# Fitting a nanobody to SdhE

Our starting design is a nanobody that sits against a largely helical surface of its target, the FAD assembly factor SdhE from an Oceanospirillaceae bacterium.

Here is the target: MGDGKVLSATELKRQIWHSRRGMLELDVLLEPFARNELANLAGHEQQVYIRLLAHQDPDIFAWLMGNAKCPDQDLASMVERIQHYAASGFST

And here is the starting nanobody: QVQLVESGGGLVQPGGSLRLSCVASGFTLSPYDIVISGWFRQAPGKEREGLSRILETANDVTSYSDSVKGRFTISRDNAKNTVYLQMNSLKPEDTAVYYCARLVLPGGSRELLEYWGQGTQVTVSS

Folding the sequences together gives this model.
């Protein structure tokens, strides 16, 4: 059961909205990923992203900046995806 | 003041290698700043092309364009405030002025700041 059911268009919009945390540093990393990459992930990976968003903003930011260790391997893999998207993205 | 200075350019034969360095000085960064360093190039009459980037985290996260992937390697030495581009298997079409850049999103800000070096010439020719 590696692949869960993919998010509907309505649920994707909800998760993009939840990716705006109110912490500007975090919003810049999360919202573009949610808008442009979340729909392309397998359903189980989408569920990992939702679980990531359930954590506190300082924890998520520390993981994305490599300043703290993720609590499990699925979250660590998701953090790595977000980091790589950010590394490829800041043009103009 | 804030400055990026490239070095390591020059003339090299096809198939050769060069290592570019970009020394950053004058930056005051906090743990909440988001920083991407990168290498770009521009040949005469062409648009500037992005080659490689590092998202500056504790573990550094790198990205490469398809044109250089497998041939070029970006790295950094934080203690020396230096970013490197190792260029292998150089071809005549790699001839360009190479620039390093640093993109900074200061903590608590929506304003992305761009800083550029003056460039270093790389010429690949028999």
């Amino acid at each position: 059961m590696g692949d869960g059911k993919v998010l509907s268009a309505t649920e994707l919009k909800r998760q993009i909205w939840h990716s705006r945390r109110g912490m500007l540093e975090l919003d810049v990393l999360l919202e573009p990923f949610a808008r442009n990459e979340l729909a392309n992930l397998a359903g189980h990976e989408q569920q990992v992203y939702i679980r990531l968003l359930a954590h506190q903003d300082p924890d998520i930011f520390a993981w994305l900046m490599g300043n703290a260790k993720c609590p499990d391997q699925d979250l660590a893999s998701m953090v790595e995806r977000i980091q790589h998207y950010a590394a490829s993205g800041f043009s103009t | 003041q804030v400055q990026l200075v490239e070095s390591g350019g020059g003339l090299v034969q096809p198939g050769g290698s060069l290592r570019l360095s970009c020394v950053a000085s004058g930056f005051t960064l906090s743990p909440y700043d988001i920083v991407i360093s990168g290498w770009f190039r521009q040949a005469p009459g062409k648009e500037r092309e992005g080659l490689s980037r590092i998202l500056e985290t504790a573990n550094d996260v790198t990205s490469y364009s398809d044109s250089v992937k497998g041939r070029f390697t970006i790295s950094r030495d934080n203690a020396k405030n230096t970013v490197y581009l190792q260029m292998n298997s150089l071809k005549p079409e790699d001839t360009a002025v190479y620039y390093c850049a640093r993109l900074v999103l200061p903590g608590g800000s929506r304003e992305l700041l761009e800083y550029w070096g003056q460039g270093t010439q790389v010429t690949v020719s028999s």

Numbering runs sequentially along each chain, with no antibody scheme. CDR1 lies against target E25, L29, F61 and F90. CDR2 reaches from the target's loop at M65 and G66 to its helix carrying Q83, H84 and A87, while CDR3 meets target E25 and V28. However plausible they seem, the structures and binding effects you will meet are computed, not measured.

Each candidate is built on the best design so far, the current lead, and compared with it.

## 1. L55S

We begin in CDR2, where L55 rests against target Q83 and A87. The predicted effect of L55S on binding is severely detrimental. No reliable pose emerges, plausibly because a small, polar serine cannot cover the helix as leucine does.

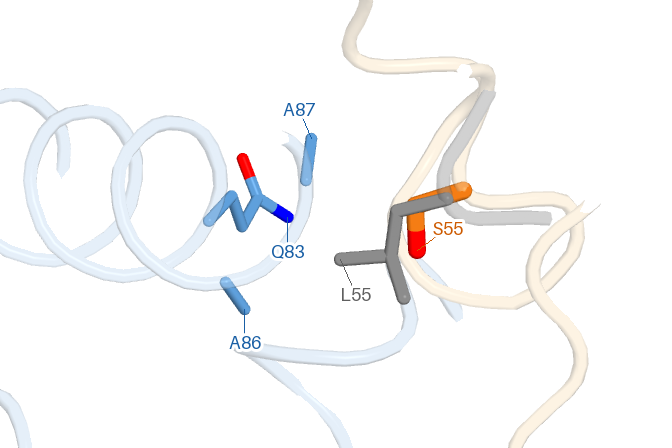
L55S laid onto the earlier pose, with the old side chain gray, the new one orange, and target Q83, A86 and A87 blue. Only one of the repeated predictions is pictured each time, with dashes for its possible hydrogen bonds; the text counts only contacts that most of the models share.

## 2. R53K + T57R + G107A

Binder T57 leans on target M65, while R53 grazes target A87 and S88, and G107 grazes target E25. If you make R53K + T57R + G107A, predicted binding goes down sharply. The nanobody's placement becomes uncertain. Arginine may be too long beside M65, but the three mutations are not separated.

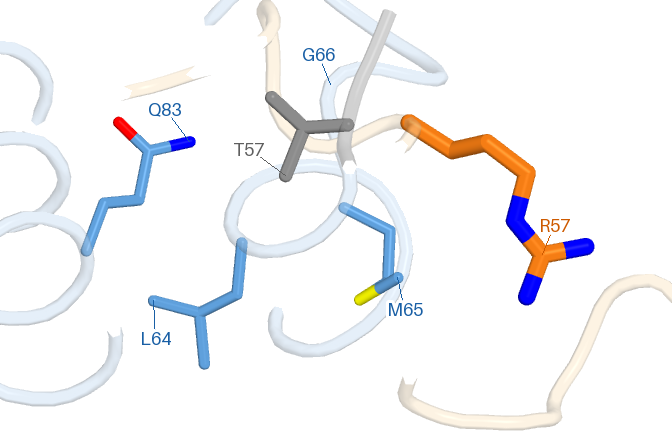
T57R beside target L64, M65, G66 and Q83.

## 3. L112W

In CDR3, L112 has no consistent contact with the target. We change the binder by L112W, and what follows for predicted binding is enhancement. Tryptophan lies against target V28 and F90, and binder I34 picks up target F61. The large ring probably reaches nonpolar surface that leucine cannot. This candidate becomes the current lead.

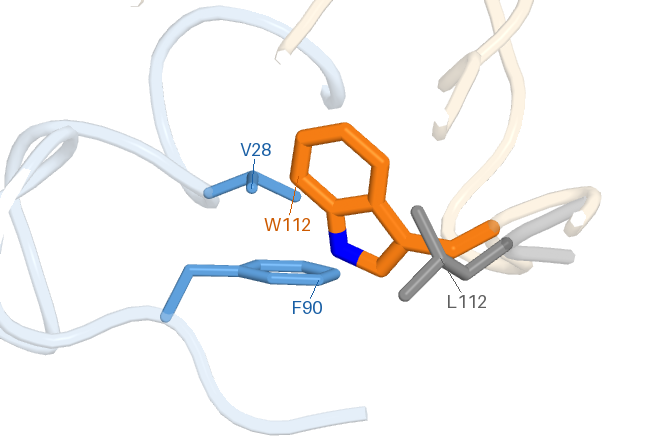
L112W with target V28 and F90.

## 4. I34T + L55G + V61A

In CDR1, I34 touches target E25, L29 and F61. In CDR2, L55 and V61 together cover target Q83, H84 and A87. The I34T + L55G + V61A variant is expected to lose a great deal of affinity. It finds no convincing pose, likely because so much nonpolar surface disappears at once.

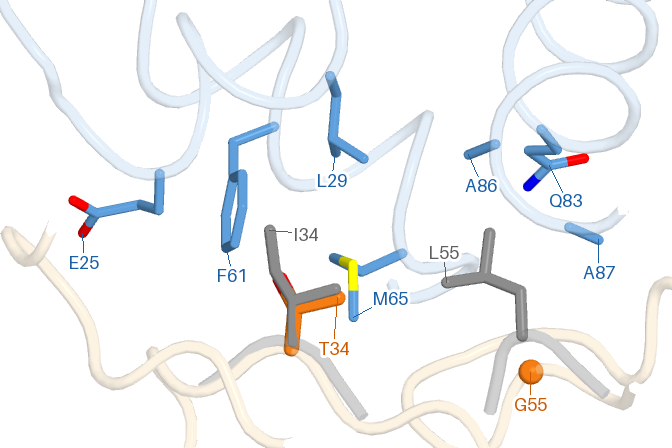
I34T and L55G laid onto the earlier pose, among target E25, L29, F61, Q83 and A87.

## 5. A58P + L103K + W112L

CDR2's A58 makes a backbone-to-backbone hydrogen bond with target M65 and touches G66. Binder L103 and W112 share target F90, with W112 also on V28. The computed effect of A58P + L103K + W112L on binding is detrimental.

Proline, having no amide hydrogen, keeps the G66 contact without the bond. K103 still meets F90, but L112 hardly does. Losing either the bond or the ring could account for the result.

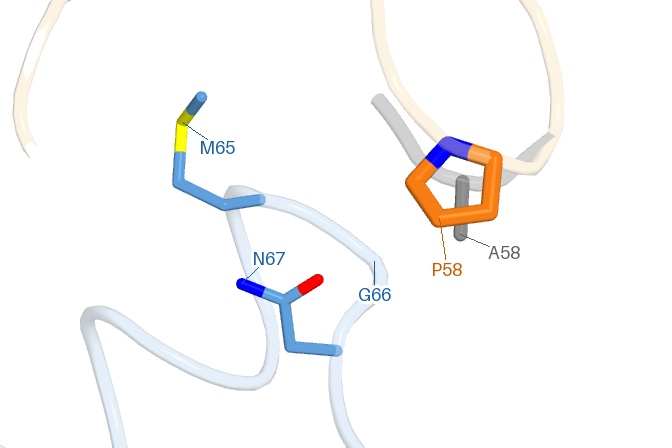
A58P beside target M65, G66 and N67.

## 6. T57G

Now consider binder T57 alone, against target M65. If you make T57G, modelled binding goes down steeply. There is no dependable pose to inspect, but glycine removes the side chain and may also loosen CDR2.

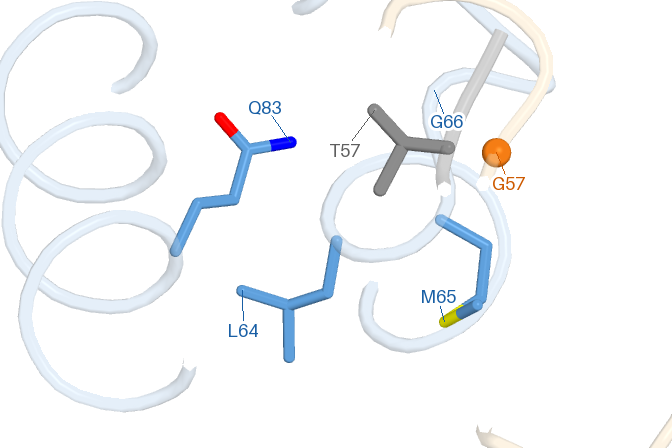
T57G near target L64, M65, G66 and Q83.

## 7. G108I

The backbone of G108, in CDR3, hydrogen-bonds to target E25. We change the binder by G108I, and the prediction is impaired binding. The bond disappears, isoleucine only brushes target L24, and binder W112 leaves target V28. Binder F40 and W116 gain target T92, apparently too little to offset a disturbed loop.

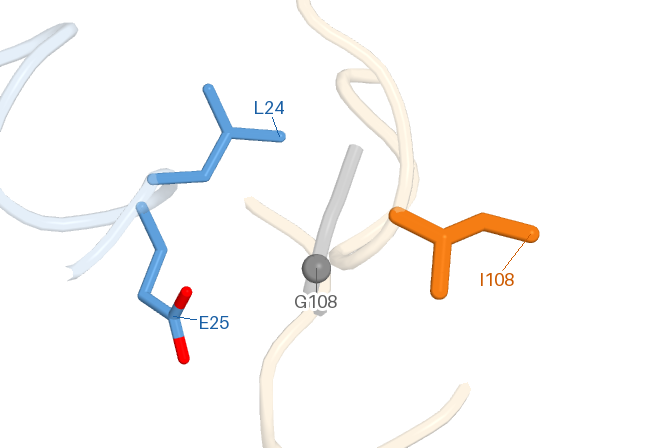
G108I with target L24 and E25.

## 8. G108L

Take the same glycine, bonded to target E25, and substitute leucine. The G108L variant is predicted to lose affinity. Here the hydrogen bond survives, while binder L103 loses target F90 and binder W116 gains target T92. So keeping that bond does not seem to be enough.

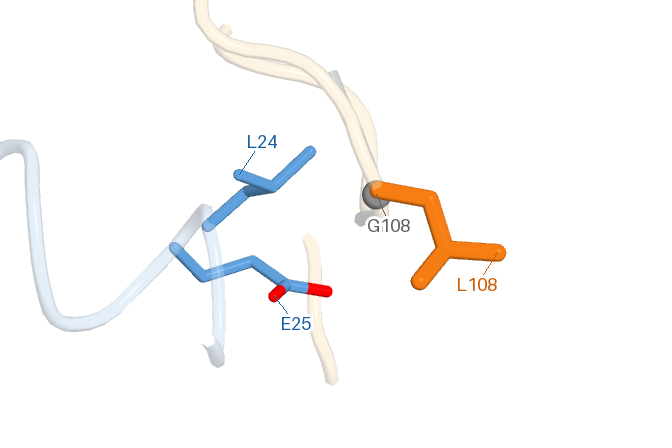
G108L beside target L24 and E25.

## 9. G108V

Valine puts a smaller branched side chain at this contact with target E25. The modelled effect of G108V on binding is unfavorable. As with isoleucine, the bond goes, target L24 is only skimmed, and binder W112 loses target V28. Perhaps the loop needs a backbone shape that glycine adopts most easily.

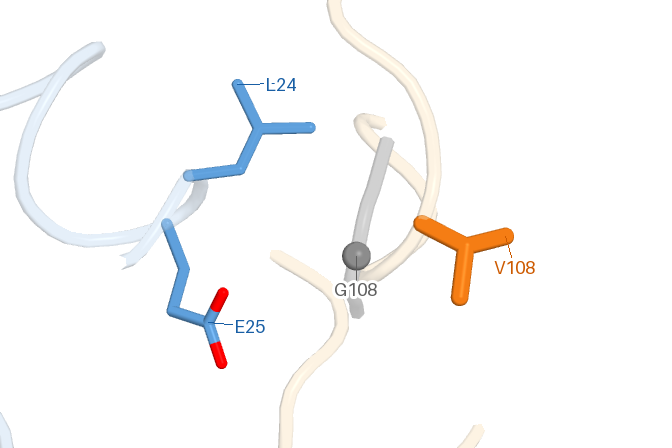
G108V near target L24 and E25.

## 10. Y32N

Over in CDR1, Y32 rests on target F61. If you make Y32N, predicted binding goes up. Asparagine hydrogen-bonds to target E25, and binder L105 also reaches E25, although binder L103 loses target F90. A small amide donating to a carboxylate seems to suit this spot better than the aromatic contact does. Y32N joins L112W in the current lead.

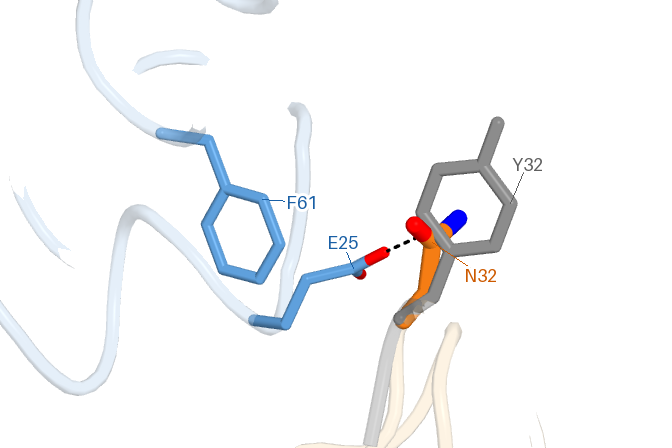
Y32N with target E25 and F61.

## 11. V61L

Binder V61 sits against target Q83 and H84. The change is V61L, and what follows for computed binding is severe impairment. The complex no longer has a trustworthy arrangement. Leucine adds just one carbon, but it branches farther out, so shape may matter here as much as hydrophobicity.

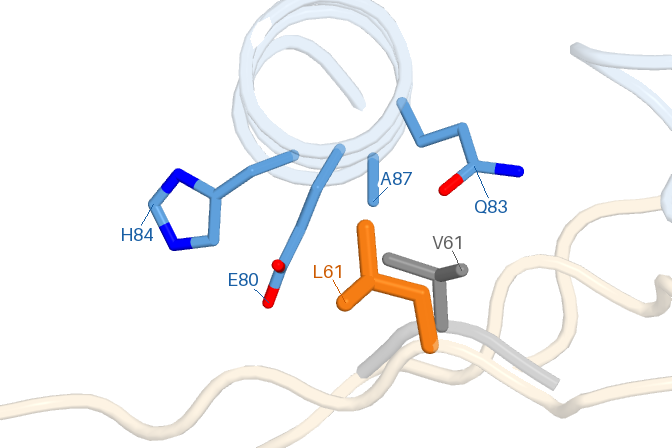
V61L beside target E80, Q83, H84 and A87.

## 12. I34D + V61N + E114T

Binder I34 contacts target E25, L29 and F61, V61 contacts target Q83 and H84, and CDR3's E114 just reaches target T92. The I34D + V61N + E114T variant is expected to lose affinity heavily. Its pose is unresolved. Aspartate would put a negative charge near E25 and two nonpolar residues, though replacing V61 may contribute too.

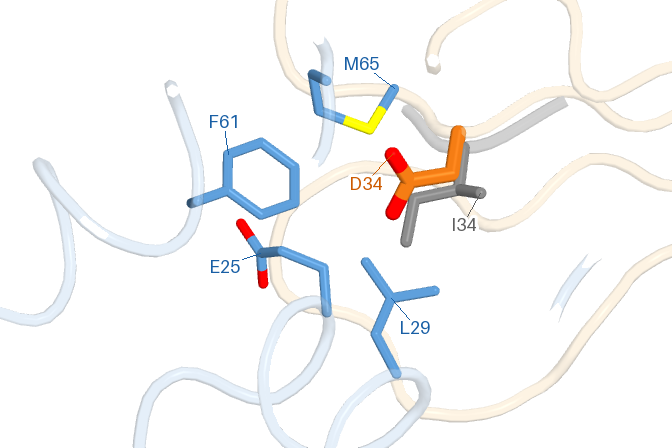
I34D laid onto the earlier pose, with target E25, L29, F61 and M65.

## 13. D33S + L105V + S109R

CDR1's D33 grazes target M65. In CDR3, L105 lies on target E25 and V28, and S109 brushes both, along with L24. The predicted effect of D33S + L105V + S109R on binding is strongly favorable.

Yet the contacts explain little. V105 keeps the same partners, S33 and R109 stay peripheral, and binder N32 gains target M23. Removing an acid and adding a base may suit the target's acidic E25, D27 and E31, but no single mutation can take the credit. All three enter the current lead.

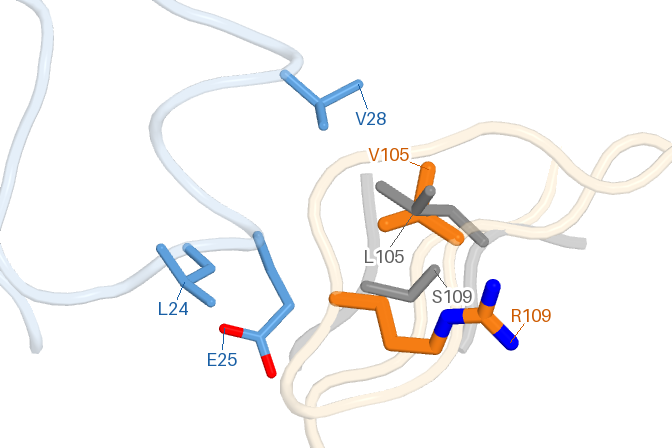
L105V and S109R with target L24, E25 and V28.

## 14. W112L

In the current lead, W112 rests on target V28. If you make W112L by itself, modelled binding falls a long way. Leucine has no lasting contact, binder N32 loses target M23, and binder R110 loses its packing and salt bridge with target D27. Binder V105 does gain target L24. The tryptophan may therefore help position neighboring contacts as well as making its own.

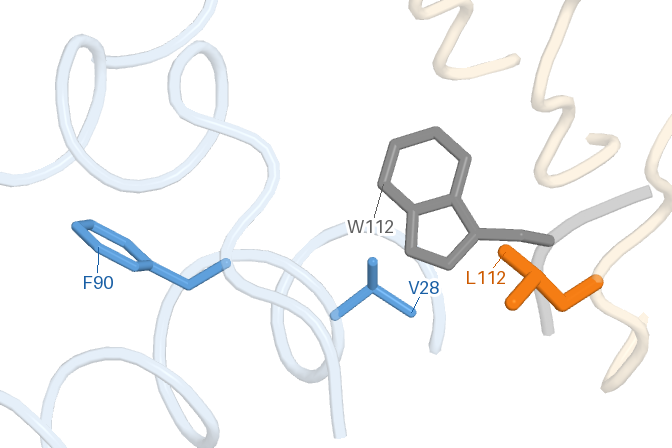
W112L beside target V28 and F90.

## 15. A58P + V105S + G107Y

Binder A58 bonds to the backbone of target M65 and touches G66, V105 covers target E25 and V28, and G107 skims E25. We change the binder by A58P + V105S + G107Y, and predicted binding is greatly impaired.

The pose shifts. P58 only grazes target N67, and S105 hardly reaches V28. Y107 settles on E25 and binder I34 and I36 gain contacts, but binder N32 and S63 lose target M23 and A87, respectively, and G108 loses its bond to E25. Giving up backbone bonds in both loops is a plausible cost, which we cannot assign to one mutation.

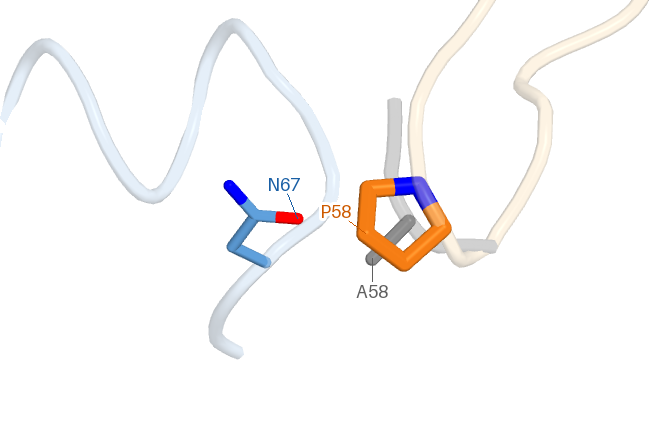
A58P near target N67, with the old binder laid onto the new pose.

## 16. V61H

We return to binder V61, on target Q83 and H84. The V61H variant is predicted to lose affinity. Histidine touches and hydrogen-bonds to Q83 but leaves H84. Binder R53 and S63 both lose target A87, while binder N32 gains target F61. The new bond probably cannot repay a poorer fit along the helix.

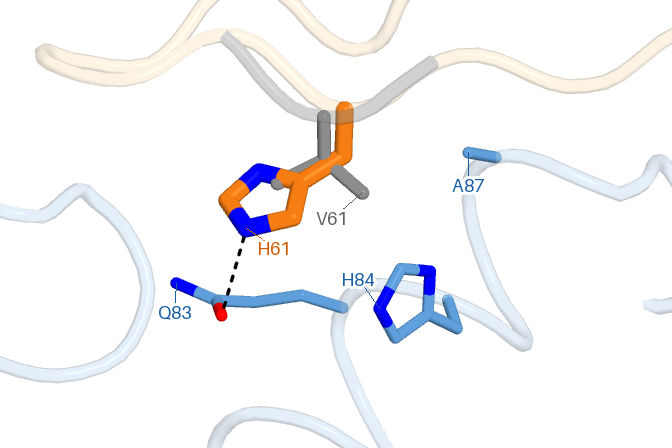
V61H with target Q83, H84 and A87.

## 17. G108R

This candidate puts a positive charge at binder G108, whose backbone bonds to target E25. The computed effect of G108R on binding is detrimental. Arginine merely brushes target L24 and E25, without the bond. Binder N32 trades target M23 for F61, binder F40 reaches target T92, and binder R53 bonds to the backbone of target F90. Even a complementary charge appears unable to replace glycine's backbone freedom.

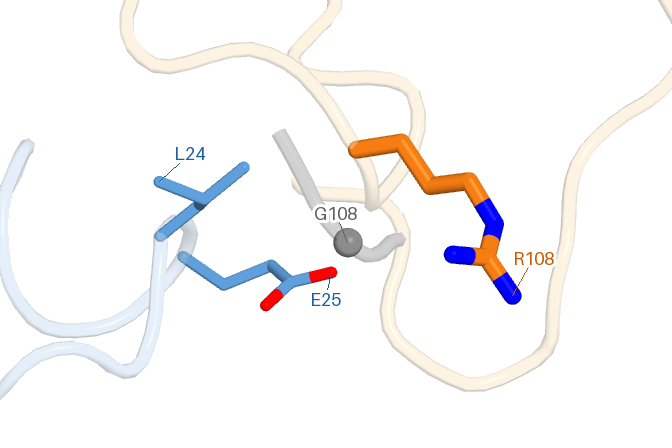
G108R beside target L24 and E25.

## What SdhE wants from a binder

The best design overall is candidate 13, which carries Y32N + D33S + L105V + S109R + L112W. Its interface is confidently modelled, and it is predicted to bind far better than the start.

Here is its sequence: QVQLVESGGGLVQPGGSLRLSCVASGFTLSPNSIVISGWFRQAPGKEREGLSRILETANDVTSYSDSVKGRFTISRDNAKNTVYLQMNSLKPEDTAVYYCARLVVPGGRREWLEYWGQGTQVTVSS

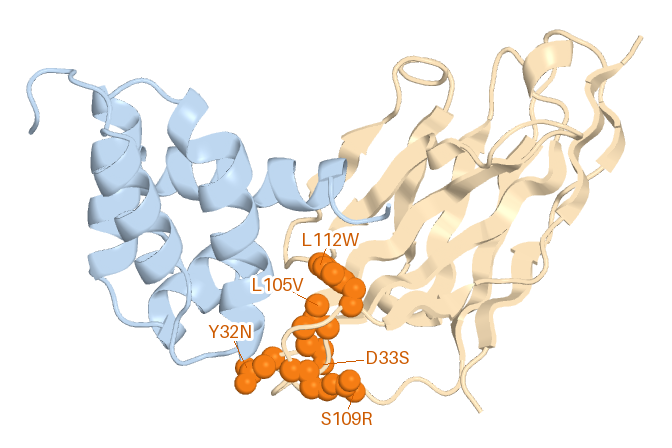
The whole final complex, with the target pale blue, the binder pale orange, and side chains that differ from the start as orange spheres.

Around target E25 and V28, the predictions favor a mix of polar and nonpolar partners: a small amide at binder position 32, tryptophan at 112, and aliphatic side chains at 34 and 105, although those two are changed only in combinations. They also favor D33S + L105V + S109R as a set, which makes the binder more positive near an acidic patch where its R110 forms salt bridges with target D27 and E31.

In CDR2, they favor the original close fit: leucine at 55 and compact valine at 61 against the target's Q83 helix, threonine at 57 on target M65, and a backbone at 58 that can bond to M65.

They argue against stripping the side chains at 55 or 57, shrinking 112 or enlarging 61 and, less directly, against polar residues at 34 or proline at 58. And at 108, they prefer glycine to every replacement tried, whether nonpolar or charged.